The target is a plasmid stabilization protein from Campylobacterales.

Target sequence: MRIRRSSRFENELGEIIDYIAKDKKSAAKAFNRNLQSAIEKLIEHPSKGRLSEDGYRELVHKGYTVPYLIDDEVILILGIFNQNEWKQK

Starting nanobody, numbered sequentially along the chain: QVQLQESGGGLVQAGGSLRLSCAASGRTLGLLLMGWYRQAPGKERELVATIISDGYARYADSVRGRFTIARDNAKNTVYLQMNSLNPEDTAVYYCNALVFDFSRGIPVKYWGQGTQVTVSS

Every structure and outcome here is computed, and nothing about binding has been measured.

## Design 1: L32T/R58G

L32T/R58G ranks far worse than the starting nanobody, which remains the running best. In CDR1, Leu32 rests against the target's Pro67, Leu78 and Phe81, while Arg58 in CDR2 forms a salt bridge with the target's Asp71. The variant has no reliable pose. It gives up both hydrophobic bulk and a charge pair, so neither edit can be blamed alone.

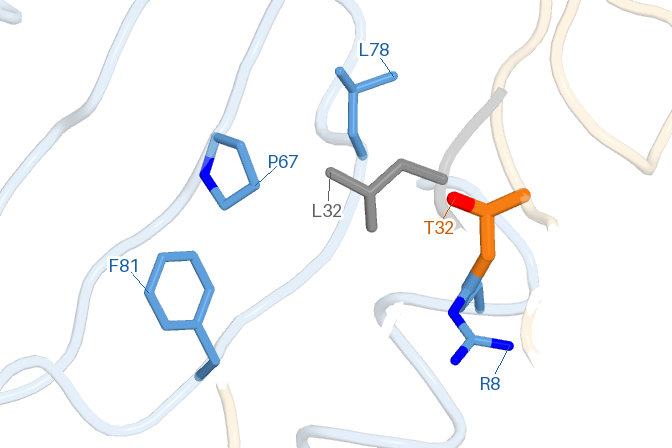
L32T beside target Arg8, Pro67, Leu78 and Phe81, with the old side chain gray, the new one orange and target residues blue. In every panel, a dashed line is a polar contact in that particular model; a bond that most other predictions lack is treated as absent in the text.

## Design 2: L32D

L32D is predicted to be harmless, ranking about level with the running best, and is not kept. Asp32 leaves the hydrophobic patch and only grazes the target's Arg8. The nanobody shifts, losing its Asp54 salt bridge to target Arg4 but gaining contacts with target Ser7, Leu69 and Asp71. The rearrangement may offset the losses, so the tie does not show that the patch welcomes a charge.

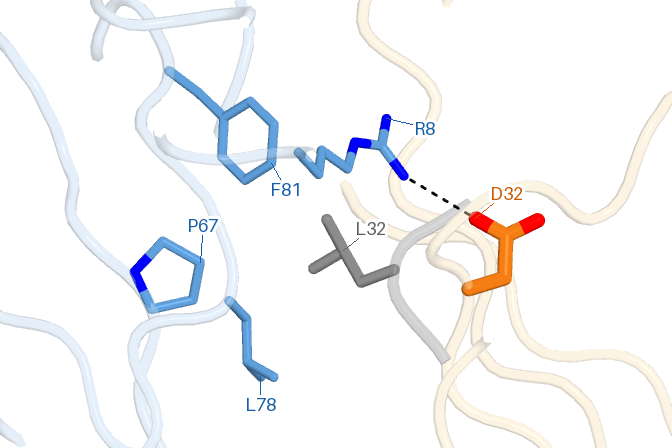
L32D with target Arg8, Pro67, Leu78 and Phe81.

## Design 3: G30N/L32K

With G30N/L32K, the nanobody is much less likely to bind, by the model, and cannot be placed with confidence. Its Gly30 only skims target Arg8 in the running best. Asparagine may restrict the CDR1 backbone, and lysine brings a positive charge near that arginine and the hydrophobic patch, but the two effects cannot be separated.

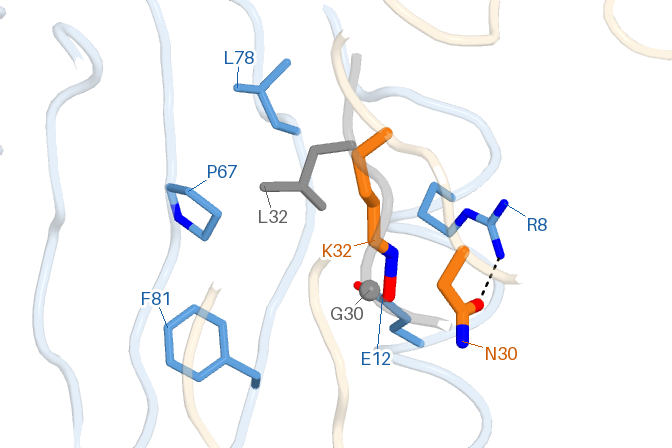
G30N/L32K near target Arg8, Glu12, Pro67, Leu78 and Phe81.

## Design 4: D54E

D54E comes out behind in the prediction. The binder's Asp54, in CDR2, pairs with target Arg4 and lies against Ser7, whereas the glutamate variant yields no trustworthy pose. The charge is unchanged, which suggests that the extra methylene puts the carboxylate in a less suitable place.

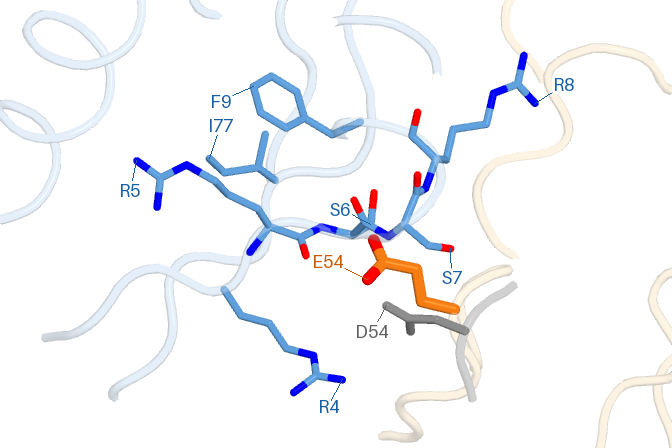
D54E laid onto the earlier pose, near target Arg4, Ser6, Ser7 and Arg8.

## Design 5: I52V

I52V is inferior by the score. Ile52 in CDR2 touches the target's Ser6 and Leu76, and with valine the placement becomes uncertain. Both side chains are branched and nonpolar, so the one missing carbon may be needed to fill this space.

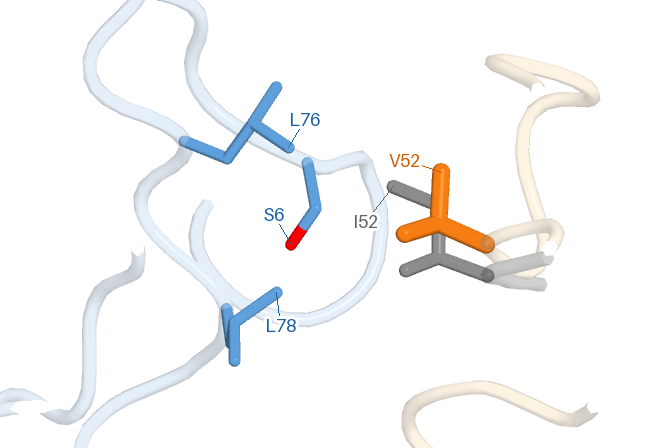
I52V with target Ser6, Leu76 and Leu78.

## Design 6: R58N

R58N ranks worse than the running best and leaves no dependable pose. Short, neutral asparagine cannot reproduce the salt bridge from the binder's Arg58 to target Asp71, and it probably lacks the reach to lie against that part of the strand.

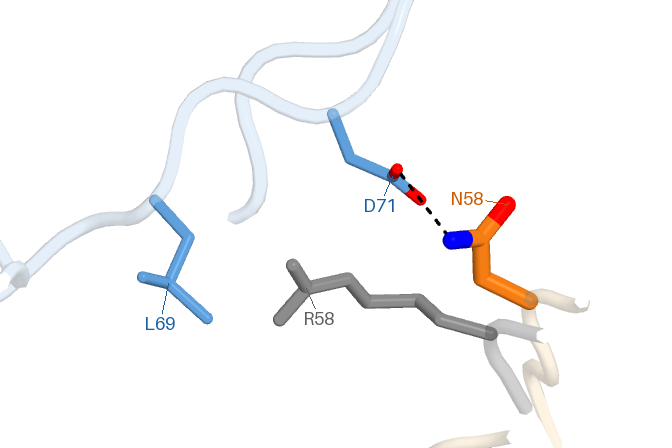
R58N beside target Leu69 and Asp71.

## Design 7: L32F

L32F is predicted to be very harmful. The model no longer settles on a pose, although phenylalanine is hydrophobic like the leucine it replaces. A rigid ring may be too bulky for the space by target Pro67, Leu78 and Phe81. Since the smaller aspartate is tolerated with a shift, size seems to matter more here than hydrophobicity alone.

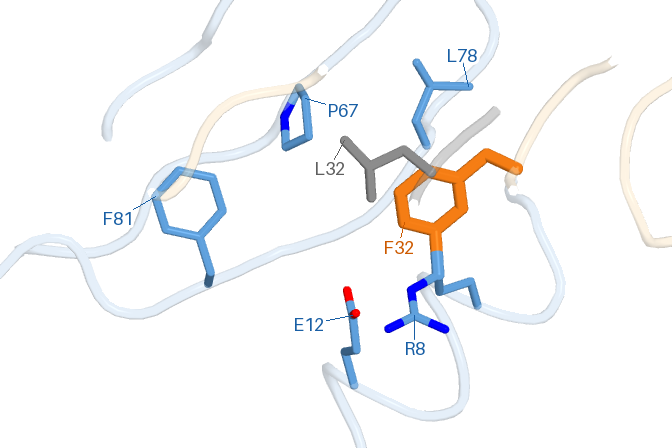
L32F among target Arg8, Glu12, Pro67, Leu78 and Phe81.

## Design 8: L31W/D54T

L31W/D54T falls far behind in the prediction, with no convincing pose. Leu31 in CDR1 hydrogen bonds to target Arg8 through its backbone, an arrangement that a large tryptophan could disturb. Threonine at binder position 54 removes the charge that pairs with target Arg4. Either edit, or both, could be responsible.

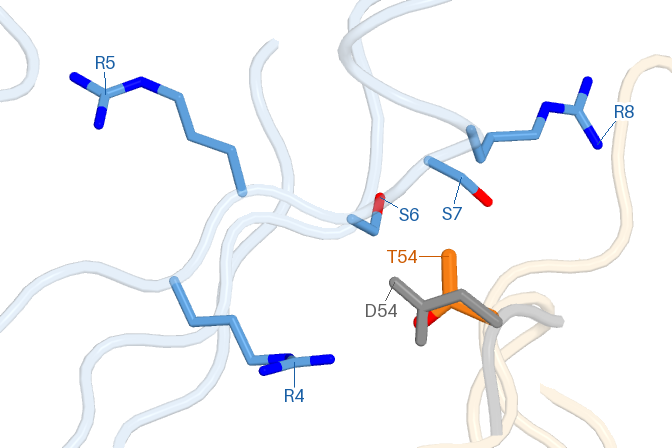
D54T laid onto the earlier pose, beside target Arg4, Ser6, Ser7 and Arg8.

## Design 9: K109Q

K109Q ranks better and becomes the running best. Lys109 in CDR3 hydrogen bonds to the backbone of the target's Asp54. Gln109 also hydrogen bonds to that residue and adds packing against the target's Tyr56, so a shorter, neutral amide may fit this spot more closely.

Elsewhere, binder Leu32 now touches target Arg8, while binder Pro107 loses its hold on target Tyr56. The nanobody's own Asp54 gives up its salt bridge to target Arg4 and now hydrogen bonds to the backbone of target Ser7.

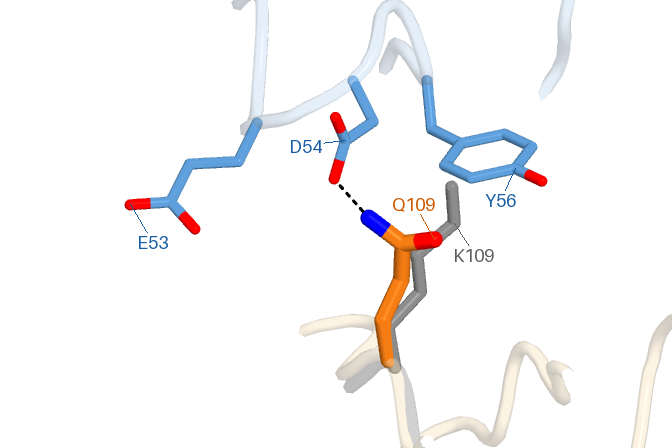
K109Q with target Glu53, Asp54 and Tyr56.

## Design 10: R58K

R58K is far inferior by the score to the running best. The binder's Arg58 now lies across target Leu69 and Asp71, and lysine keeps only the Asp71 contact. Positive charge alone appears insufficient. As asparagine also falls short, the likely requirement is arginine's length and broad, flat guanidinium group.

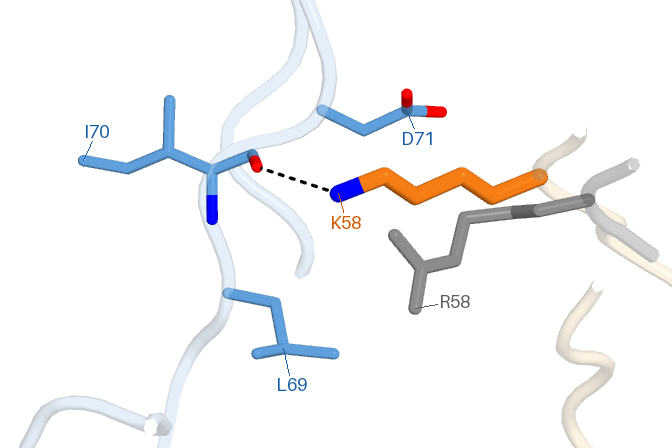
R58K next to target Leu69, Ile70 and Asp71.

## Design 11: F100Y

F100Y leaves the ranking essentially unchanged and is not carried forward. Phe100 in CDR3 sits against the target's Thr65 and Phe81. Tyrosine keeps the Phe81 contact, loses Thr65 and makes no new hydrogen bond. The ring, common to both, seems to do the work.

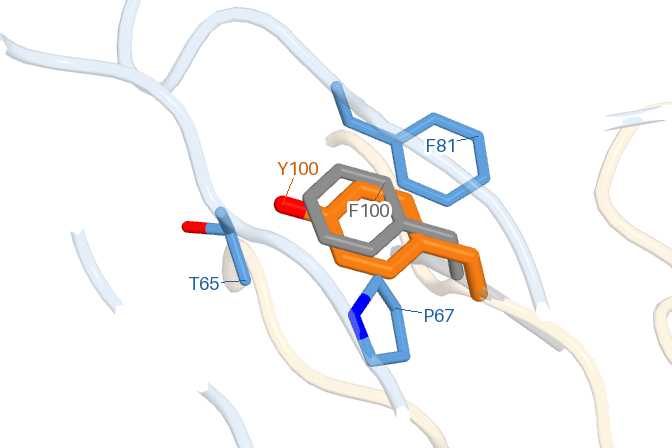
F100Y beside target Thr65, Pro67 and Phe81.

## Design 12: F102Y

F102Y comes out about even in the prediction, so the running best stands. Like the phenylalanine it replaces in CDR3, Tyr102 leans on target Phe81, and it adds a hydrogen bond to target Arg8. That bond brings no clear gain, perhaps because water serves both partners about as well.

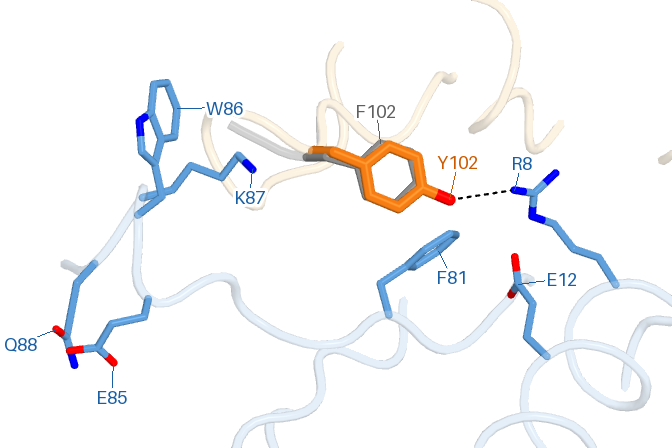
F102Y near target Arg8, Phe81, Glu85 and Trp86.

## Design 13: D54S

D54S makes binding much less likely, by the model. In the running best, binder Asp54 nestles against target Ser7 and hydrogen bonds to its backbone, but the serine variant has no well-defined pose. A short, neutral hydroxyl is probably a poor substitute for a carboxylate near the target's Arg4 and Arg8.

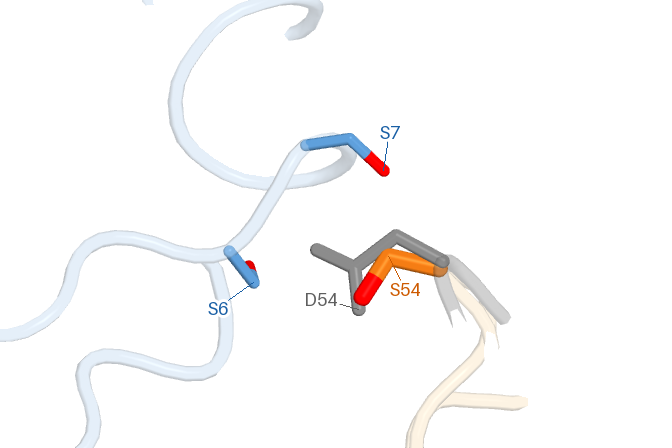
D54S laid onto the earlier pose, with target Ser6 and Ser7.

## Design 14: D54L

D54L ranks far worse, and its placement is unresolved. Leucine branches much as aspartate does, but its side chain cannot hydrogen bond to target Ser7. Together with glutamate and serine, this suggests that binder position 54 needs both a negative charge and a short reach.

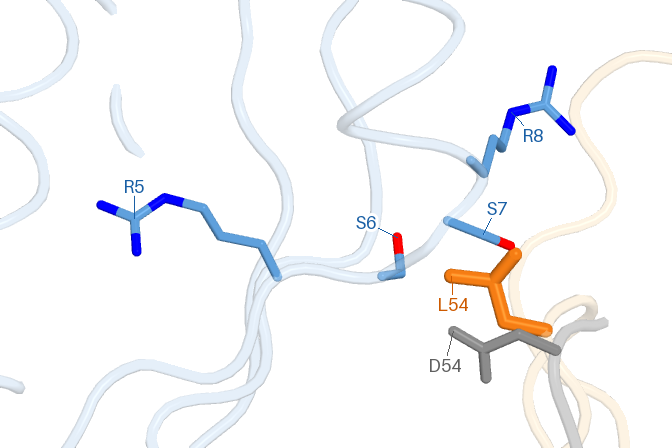
D54L laid onto the earlier pose, near target Arg5, Ser6, Ser7 and Arg8.

## Design 15: I106T

I106T is predicted to be helpful and joins K109Q in the running best. Ile106 in CDR3 hardly reaches the target's Arg50 and Glu58, whereas Thr106 hydrogen bonds to Glu58. Threonine keeps the branched shape and offers a hydroxyl, which plausibly suits these charged neighbours. Binder Ser53 also gains a hydrogen bond to target Ser7, while binder Leu32 loses touch with Arg8.

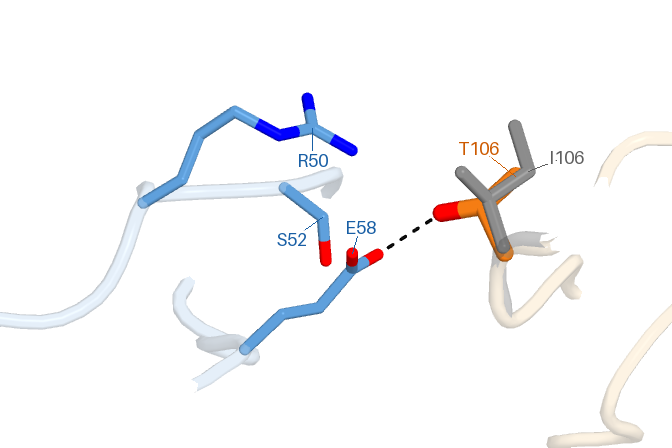
I106T with target Arg50, Ser52 and Glu58.

## Design 16: L33Y

L33Y comes out behind the running best in the prediction. Leu33 in CDR1 contacts the target's Tyr56 and Leu78, and tyrosine trades Tyr56 for Leu69. The larger ring seems to unsettle the interface. Binder Pro107 regains target Tyr56, but Thr106 loses its bond to target Glu58, and Leu32 and Phe100 part from target Pro67 and Thr65, respectively.

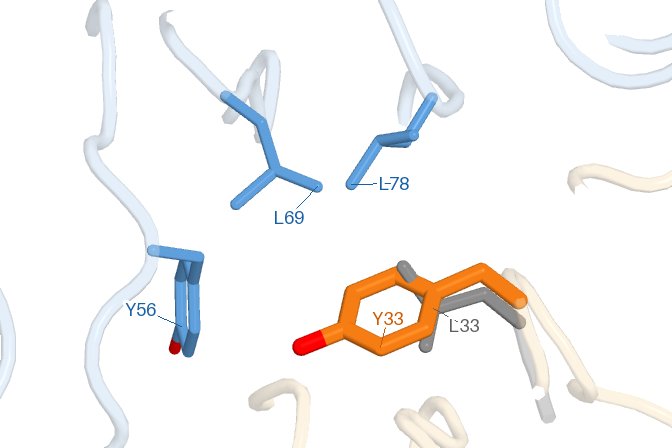
L33Y among target Tyr56, Leu69 and Leu78.

## Design 17: I52N/R58K

By the score, I52N/R58K is far inferior, and no credible pose emerges. Asparagine puts a polar amide where binder Ile52 meets target Ser6 and Leu76, and lysine replaces the arginine spanning target Leu69 and Asp71. R58K alone already ranks far worse, so this design says little about asparagine.

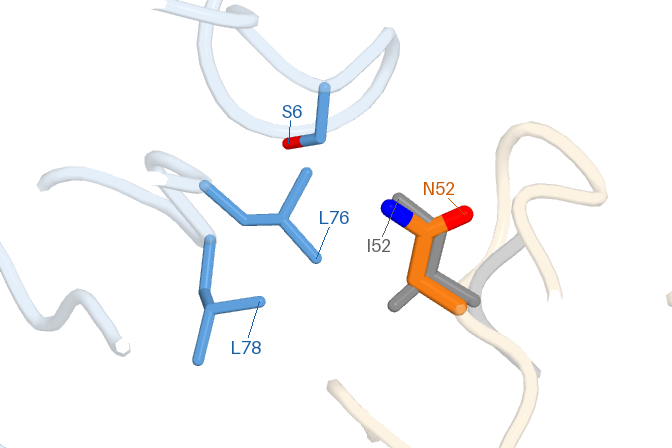
I52N laid onto the earlier pose, beside target Ser6, Leu76 and Leu78.

## Design 18: F102L

F102L is predicted to be strongly harmful. In the running best, binder Phe102 rests on the target's Phe81 and Trp86, but leucine merely brushes Trp86. The hydrogen bonds from binder Leu31 to target Arg8 and from Gln109 to target Asp54 also disappear. With tyrosine tolerated, the position appears to need an aromatic ring.

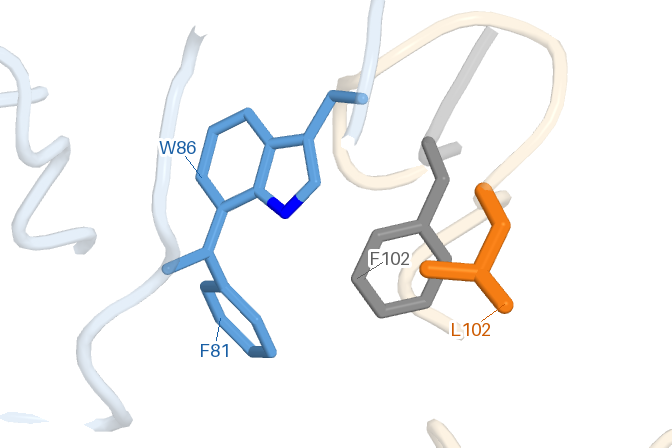
F102L with target Phe81 and Trp86.

## Design 19: F100Y/P107T

F100Y/P107T ranks far better and becomes the running best. Pro107 in CDR3 lies against target Glu58 and Pro67. Thr107 keeps the Pro67 contact and hydrogen bonds to Glu58 through both backbone and side chain, drawing on a backbone NH and a hydroxyl that proline lacks. Tyr100 contacts target Thr65 and Phe81, just as phenylalanine does.

Binder Arg58 also gains a hydrogen bond to target Tyr56, and Phe102 reaches target Glu85, while Ile52 loses target Ser6. F100Y alone is neutral in design 11, which points toward P107T, but threonine is never tested alone and the edits may cooperate.

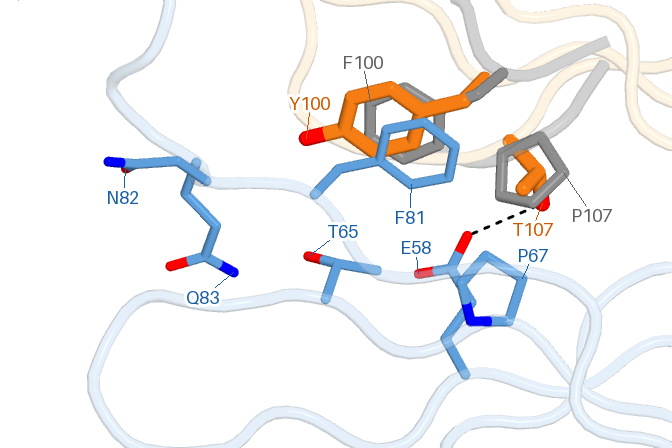
F100Y/P107T with target Glu58, Thr65, Pro67 and Phe81.

## The resulting nanobody

The best design overall carries F100Y/I106T/P107T/K109Q, all in CDR3. It ranks far better than the start and has a confidently predicted interface.

Final sequence: QVQLQESGGGLVQAGGSLRLSCAASGRTLGLLLMGWYRQAPGKERELVATIISDGYARYADSVRGRFTIARDNAKNTVYLQMNSLNPEDTAVYYCNALVYDFSRGTTVQYWGQGTQVTVSS

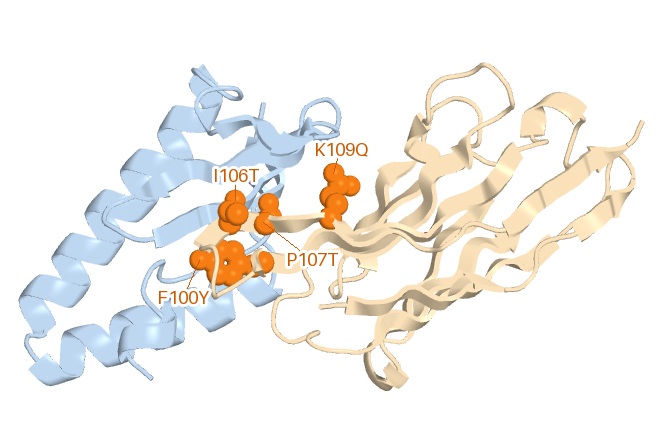
The whole final complex, with the target pale blue, the binder pale orange and side chains that differ from the start as orange spheres.

## What the target wants

The predictions favor neutral hydrogen-bonding side chains where CDR3 meets the target's acidic residues: threonines at binder positions 106 and 107 for target Glu58, and glutamine at 109 for target Asp54 and Tyr56. The framework's Tyr37 and Arg45 also engage target Asp54, though neither is varied.

Around target Phe81, the model prefers an aromatic ring at binder position 102 and accepts phenylalanine or tyrosine at 100. Medium aliphatic side chains suit the neighbouring surface of Pro67, Leu76 and Leu78, with leucine at binder position 32, isoleucine at 52, and leucine at 33 beside target Tyr56. Aspartate at 32 ties only with a shifted pose. The CDR1 backbone at 29 and 31 holds target Arg8.

In CDR2, the predictions favor aspartate at 54 for target Ser7 and arginine at 58 for target Leu69 and Asp71, with the binder's unvaried Tyr56 lying against target Arg4, Asp71 and Leu76. They disfavor rings at binder positions 32 and 33, a smaller side chain at 52, loss of the ring at 102, and every replacement tried at 54 and 58, even those that keep the charge.